# Mutations at the interface between an antibody Fv and a DUF6894 protein

The target is a DUF6894 domain-containing protein from an unclassified Mesorhizobium, and the sequence used may be one domain of it.

Target sequence: MPRFFFDFADAGATYPDTEGTELPNVEAAKAEAATALAEIVRDRSRDGIYRELVVTVRSEIGEILLQVVARFEIATVPANTAPAPGRT

The binding site spans a helical face, nearby strands and a loop. The binder is an antibody Fv, with VH and VL each numbered sequentially.

Starting design: VH: QVQLVQSGAEVKKPGSSVKVSCKASGYTFTHHRIHWVRQAPGQGLEWMGEIRPRDGKTDYNQRFKGRVTITADESTSTAYMELSSLRSEDTAVYYCARSLYYPLSILAIWGQGTLVTVSS VL: DIVMTQTPLSLSVTPGQPASISCRSSQSLLDKFGNNLLHWYLQKPGQSPQLLIYEASRRASGVPDRFSGSGSGTDFTLKISRVEAEDVGVYYCMQSLQSPPTFGQGTKLEIK

Every structure and outcome described here is computed, not measured. Each trial mutates the baseline, meaning the best design so far, and is compared with it.

## The VL edge and its neighbours

Trial 1, VL R59Y, ranks about level with the baseline. Arg59 in CDR-L2 only grazes target Asp47, and tyrosine finds no steady contact, so little seems to depend on this side chain.

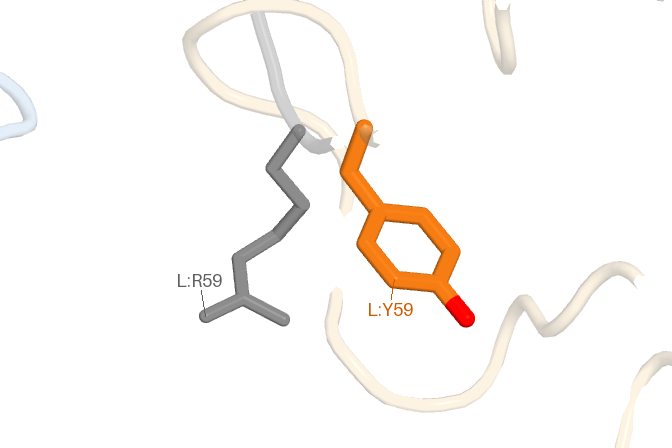
VL R59Y, with the old side chain gray and the new one orange; target residues, blue in close-ups, are too distant to be drawn here. Throughout, dashed lines are the polar contacts of just the one model drawn; the text follows the consensus of the predictions, so the two can differ.

Trial 2, VL S61T, leaves predicted binding essentially unchanged. Serine hydrogen-bonds to the backbone of target Asp43, whereas threonine rests against target Asp47, apparently an even exchange.

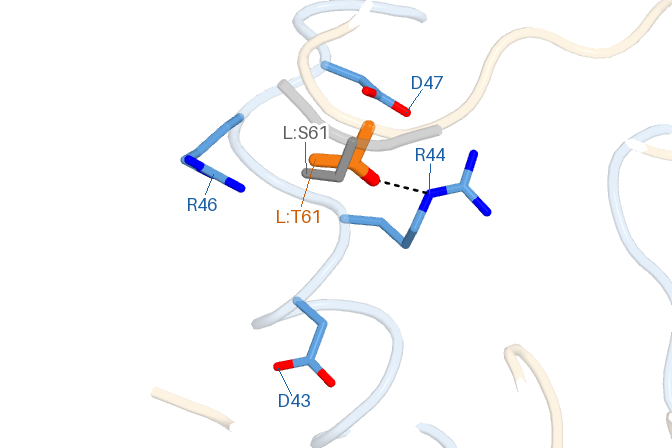
VL S61T beside target Asp43, Arg44, Arg46 and Asp47.

Trial 3, VH L104M/VL F33L, comes out even in the prediction. Methionine in CDR-H3 lies against target Tyr15 as leucine does. In CDR-L1, Leu33 keeps phenylalanine's contact with target Pro16 and adds Thr14, while VL Arg58 loses its salt bridge to target Asp10. Both positions remain hydrophobic, which may explain the tolerance.

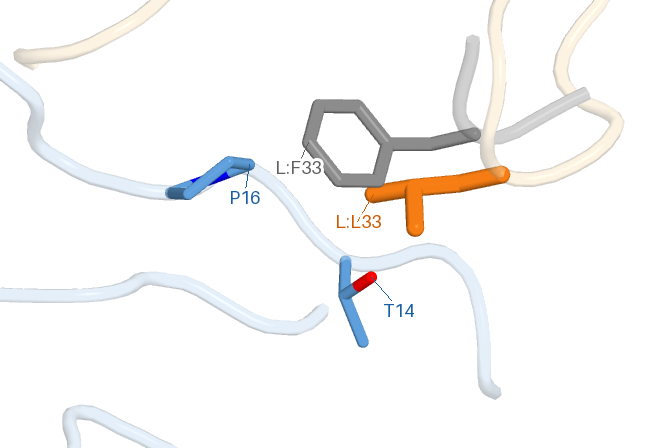
VL F33L beside target Thr14 and Pro16.

## CDR-H1 and CDR-L2

Trial 4, VH H31T, ranks worse. His31 in CDR-H1 hydrogen-bonds to Glu32 and Glu39 of the target helix and covers its Thr35 and Ala36. The variant cannot be placed reliably on the target, but a short, β-branched threonine plausibly covers this surface poorly.

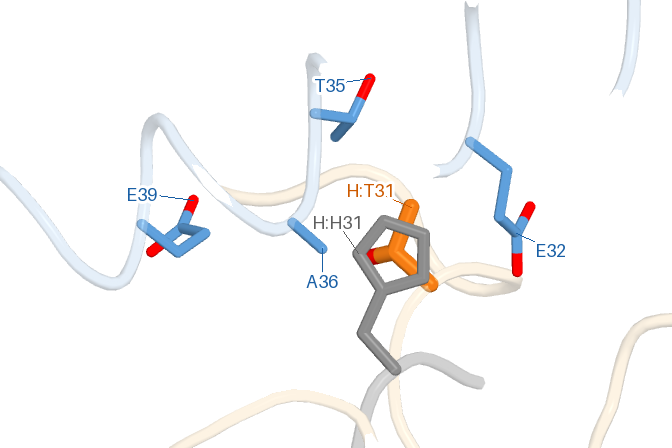
VH H31T facing target Glu32, Thr35, Ala36 and Glu39.

Trial 5, VL A60Y, makes no appreciable difference to the ranking. Ala60 in CDR-L2 scarcely reaches target Asp47, and the larger ring gains no lasting contact. The salt bridge from VL Arg58 to target Asp10 again disappears without evident cost.

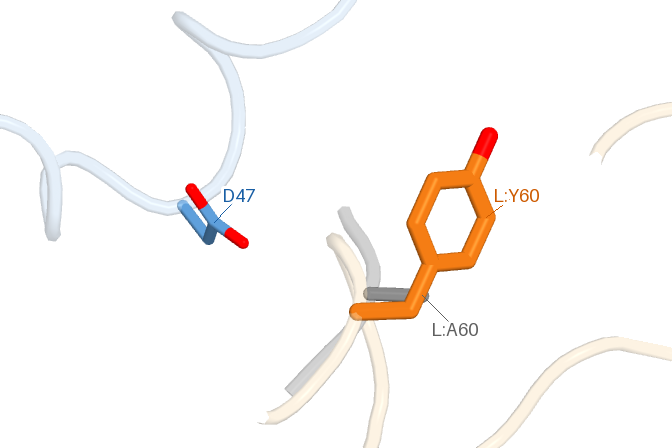
VL A60Y near target Asp47.

## Around target Glu19 and Asp10

Trial 6, VH R33S/Y102L, ranks far worse. In the baseline, Arg33 of CDR-H1 forms a salt bridge with target Glu19, and Tyr102 of CDR-H3 hydrogen-bonds to target Thr21. Serine lacks the charge and leucine the hydroxyl. The variant has no dependable pose, and the effects of the two mutations cannot be separated.

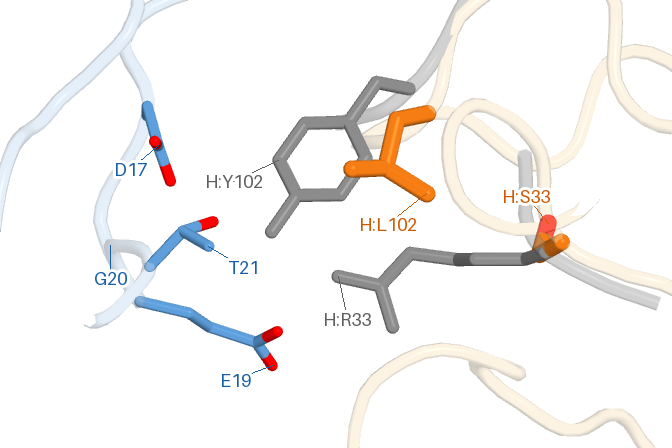
VH R33S/Y102L with target Asp17, Glu19, Gly20 and Thr21.

Trial 7, VH K57D, is predicted to impair binding severely. Lys57 in CDR-H2 also pairs with target Glu19. Aspartate would replace that attraction with repulsion between two carboxylates, a likely cause, although the variant's model is too uncertain to show it.

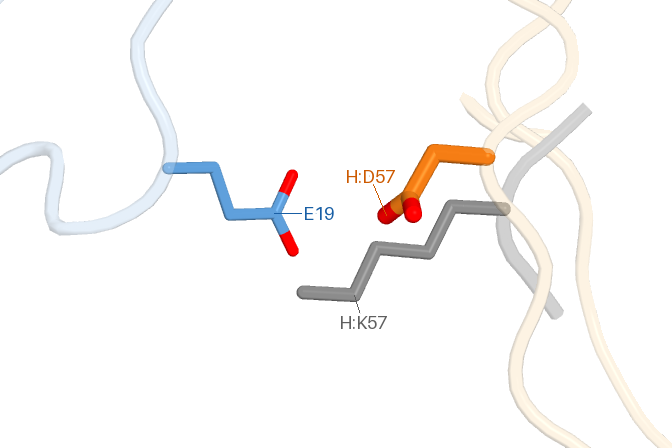
VH K57D near target Glu19.

Trial 8, VL R58V, ranks alongside the baseline. Arg58 in CDR-L2 engages target Asp10 through a salt bridge and a hydrogen bond to its backbone, but also sits near the positive target Arg51. Valine makes no stable contact. Relief of repulsion may offset the lost attraction, or this salt bridge may simply contribute little.

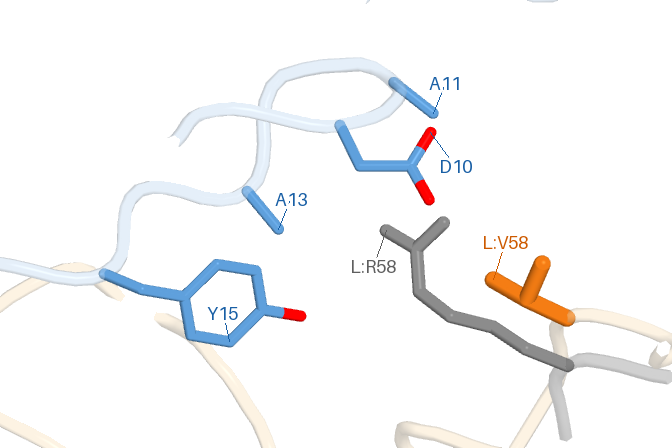
VL R58V with target Asp10, Ala11, Ala13 and Tyr15.

Trial 9, VH R52S, comes out far behind in the prediction. Arg52 in CDR-H2 forms a salt bridge with target Glu19 and a hydrogen bond to the backbone of target Gly20. Serine is short and neutral, and the variant's placement is unresolved. Arginine's bonds appear to outweigh any repulsion from nearby target Arg3.

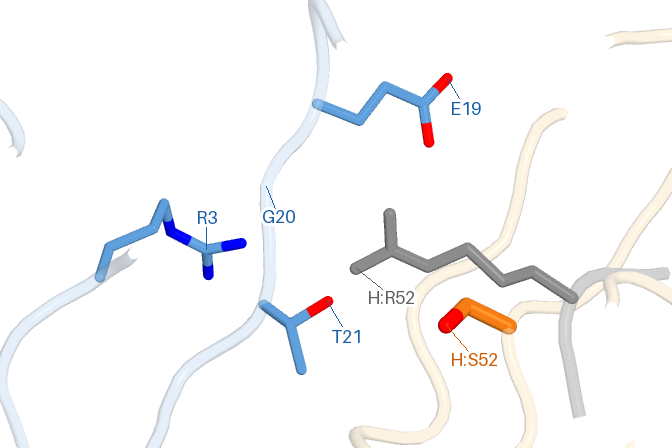
VH R52S with target Arg3, Glu19, Gly20 and Thr21.

## CDR-H1 and CDR-H3

Trial 10, VH G26Y, ranks neither better nor worse. This CDR-H1 position hydrogen-bonds to target Arg42 through its own backbone, and the bond survives with tyrosine. Elsewhere, VH His31 gains packing against target Glu32, and VL Tyr54 loses a hydrogen bond to target Arg44.

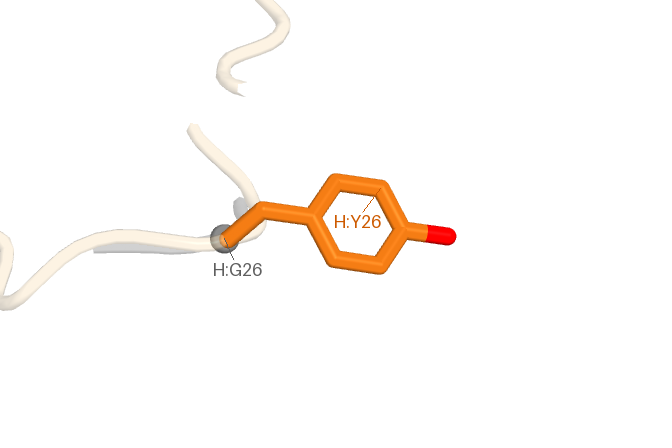
VH G26Y, with no target residue near enough to be drawn.

Trial 11, VH Y102K/P103R, is predicted to impair binding. In the baseline, Tyr102 bonds to target Thr21 and Pro103 lies against target Asp17. Two long, positive side chains could disturb CDR-H3 or be repelled by target Arg44, but without a trustworthy pose the cause remains open.

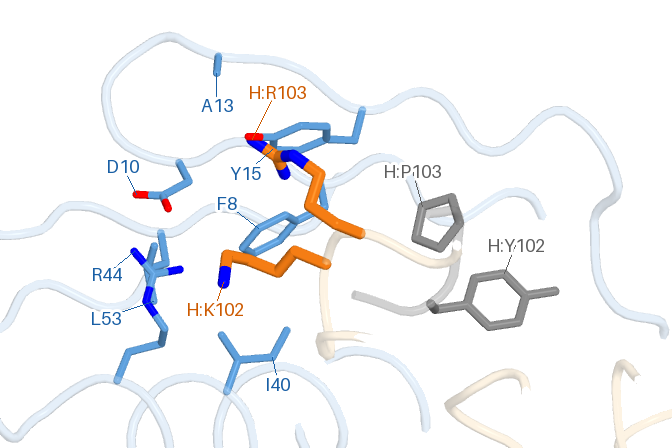
VH Y102K/P103R laid onto the earlier design's pose, near target residues including Phe8, Tyr15, Ile40 and Arg44.

Trial 12, VH H31Y/P103E, comes out behind in the prediction. It replaces both the histidine on the target helix and the proline against target Asp17, and the new contacts cannot be assigned with confidence. Tyrosine may be too bulky, or glutamate may be repelled by Asp17.

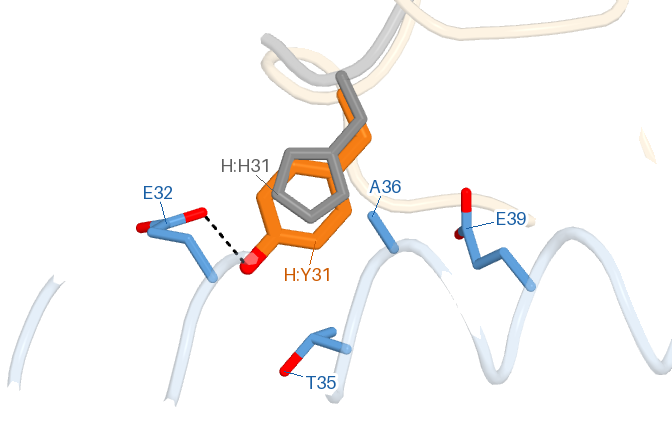
VH H31Y facing target Glu32, Thr35, Ala36 and Glu39.

Trial 13, VH L100M, ranks better and replaces the starting design as the baseline. Leu100 in CDR-H3 has no persistent target contact, whereas methionine packs against target Asp43, probably helped by its longer, flexible chain. VH His32 and Arg52 gain hydrogen bonds to target Glu39 and Thr21, respectively, while VL Asn35 and Arg58 lose theirs to the target backbone. The benefit may therefore include a wider resettling of the interface.

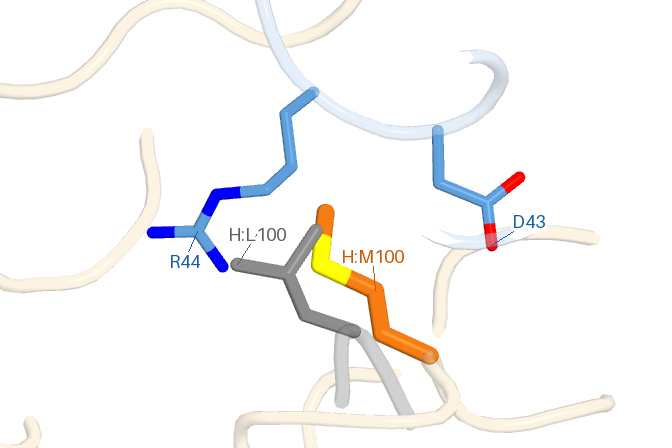
VH L100M beside target Asp43 and Arg44.

Trial 14, VH Y102D, ranks about the same as this baseline and is not kept. With Met100 present, Tyr102 touches target Phe8 and Tyr15, hydrogen-bonds to the backbone of target Phe6, and bonds through its own backbone to target Arg44. Aspartate instead forms a salt bridge with Arg44, which VH Met100 now also touches. Charge pairing seems to compensate for lost aromatic packing.

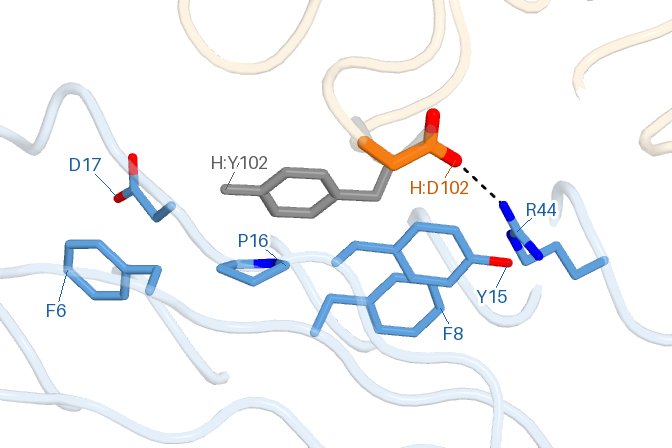
VH Y102D among target residues including Phe6, Phe8, Tyr15 and Arg44.

## The target helix and the Tyr15 strand

Trial 15, VH H31L/VL N35H, is predicted to improve binding, and both mutations join the baseline. Leu31 gives up histidine's hydrogen bonds but keeps its packing against target Glu32, Thr35 and Ala36, suggesting that covering the helix matters more here than bonding to it. In CDR-L1, His35 retains asparagine's contact with target Tyr15 and adds a hydrogen bond to the backbone of target Thr14. Neither mutation is tested alone, so the credit belongs to the pair.

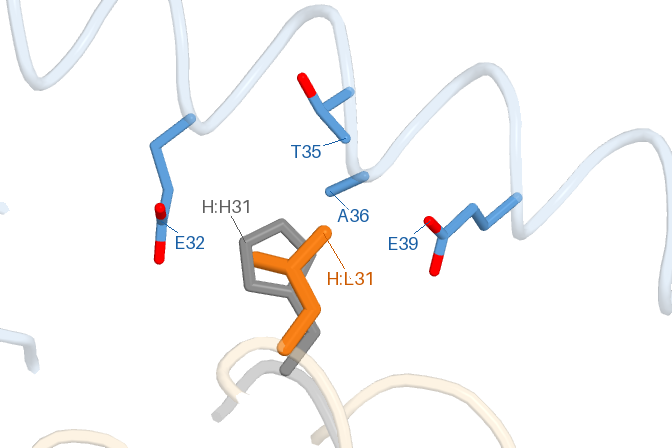
VH H31L facing target Glu32, Thr35, Ala36 and Glu39.

Trial 16, VH H32Y, comes out ahead in the prediction and is kept. Histidine and tyrosine at this CDR-H1 position both hydrogen-bond to target Glu39, so the local contact alone does not explain the gain. Tyrosine's longer reach may seat the Fv differently, consistent with the hydrogen bonds VL Ser61 gains to target Asp47 and the backbone of target Asp43.

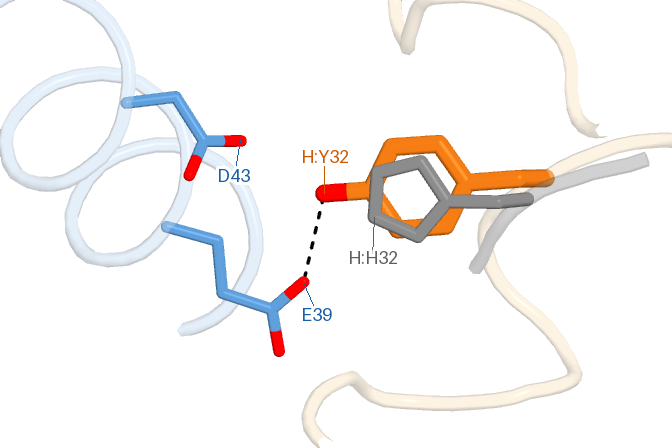
VH H32Y beside target Glu39 and Asp43.

## The whole interface

The best design carries VH H31L/H32Y/L100M and VL N35H. It ranks far better than the start, and its interface is predicted with moderate confidence.

Final design: VH: QVQLVQSGAEVKKPGSSVKVSCKASGYTFTLYRIHWVRQAPGQGLEWMGEIRPRDGKTDYNQRFKGRVTITADESTSTAYMELSSLRSEDTAVYYCARSMYYPLSILAIWGQGTLVTVSS VL: DIVMTQTPLSLSVTPGQPASISCRSSQSLLDKFGHNLLHWYLQKPGQSPQLLIYEASRRASGVPDRFSGSGSGTDFTLKISRVEAEDVGVYYCMQSLQSPPTFGQGTKLEIK

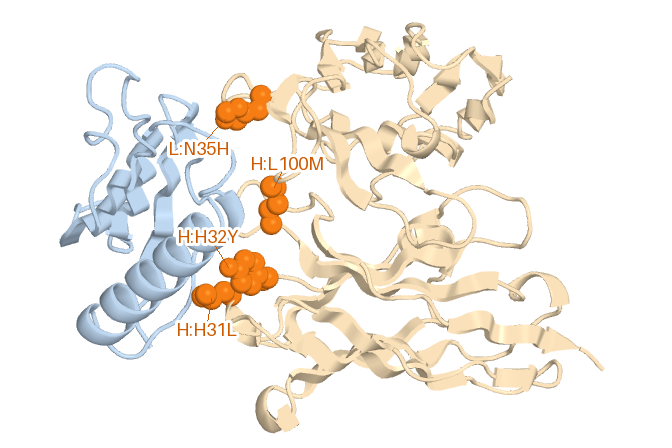
The final complex, with the target pale blue, the binder pale orange and side chains that differ from the start as orange spheres.

At the target loop, the predictions favor positive side chains around Glu19. Keep VH Arg52 and probably Arg33, whose removal is tested only in a pair. Avoid aspartate at VH 57, even though Lys57 is not among the final design's contacts.

On the target helix, they favor a tyrosine donor at VH 32 for Glu39 and a flexible methionine at VH 100. Leucine at VH 31 is favored together with histidine at VL 35, which meets the Tyr15 strand. Threonine at VH 31 is best avoided, as are the tested pairs that replace VH Pro103 with a charged residue.

With VH Met100 present, VH 102 accepts either aromatic packing or an acidic partner for target Arg44. VH 26 and VL 58 to 61 tolerate the substitutions tried. Predicted binding depends chiefly on matching the charge of the target loop and fitting closely along its helix.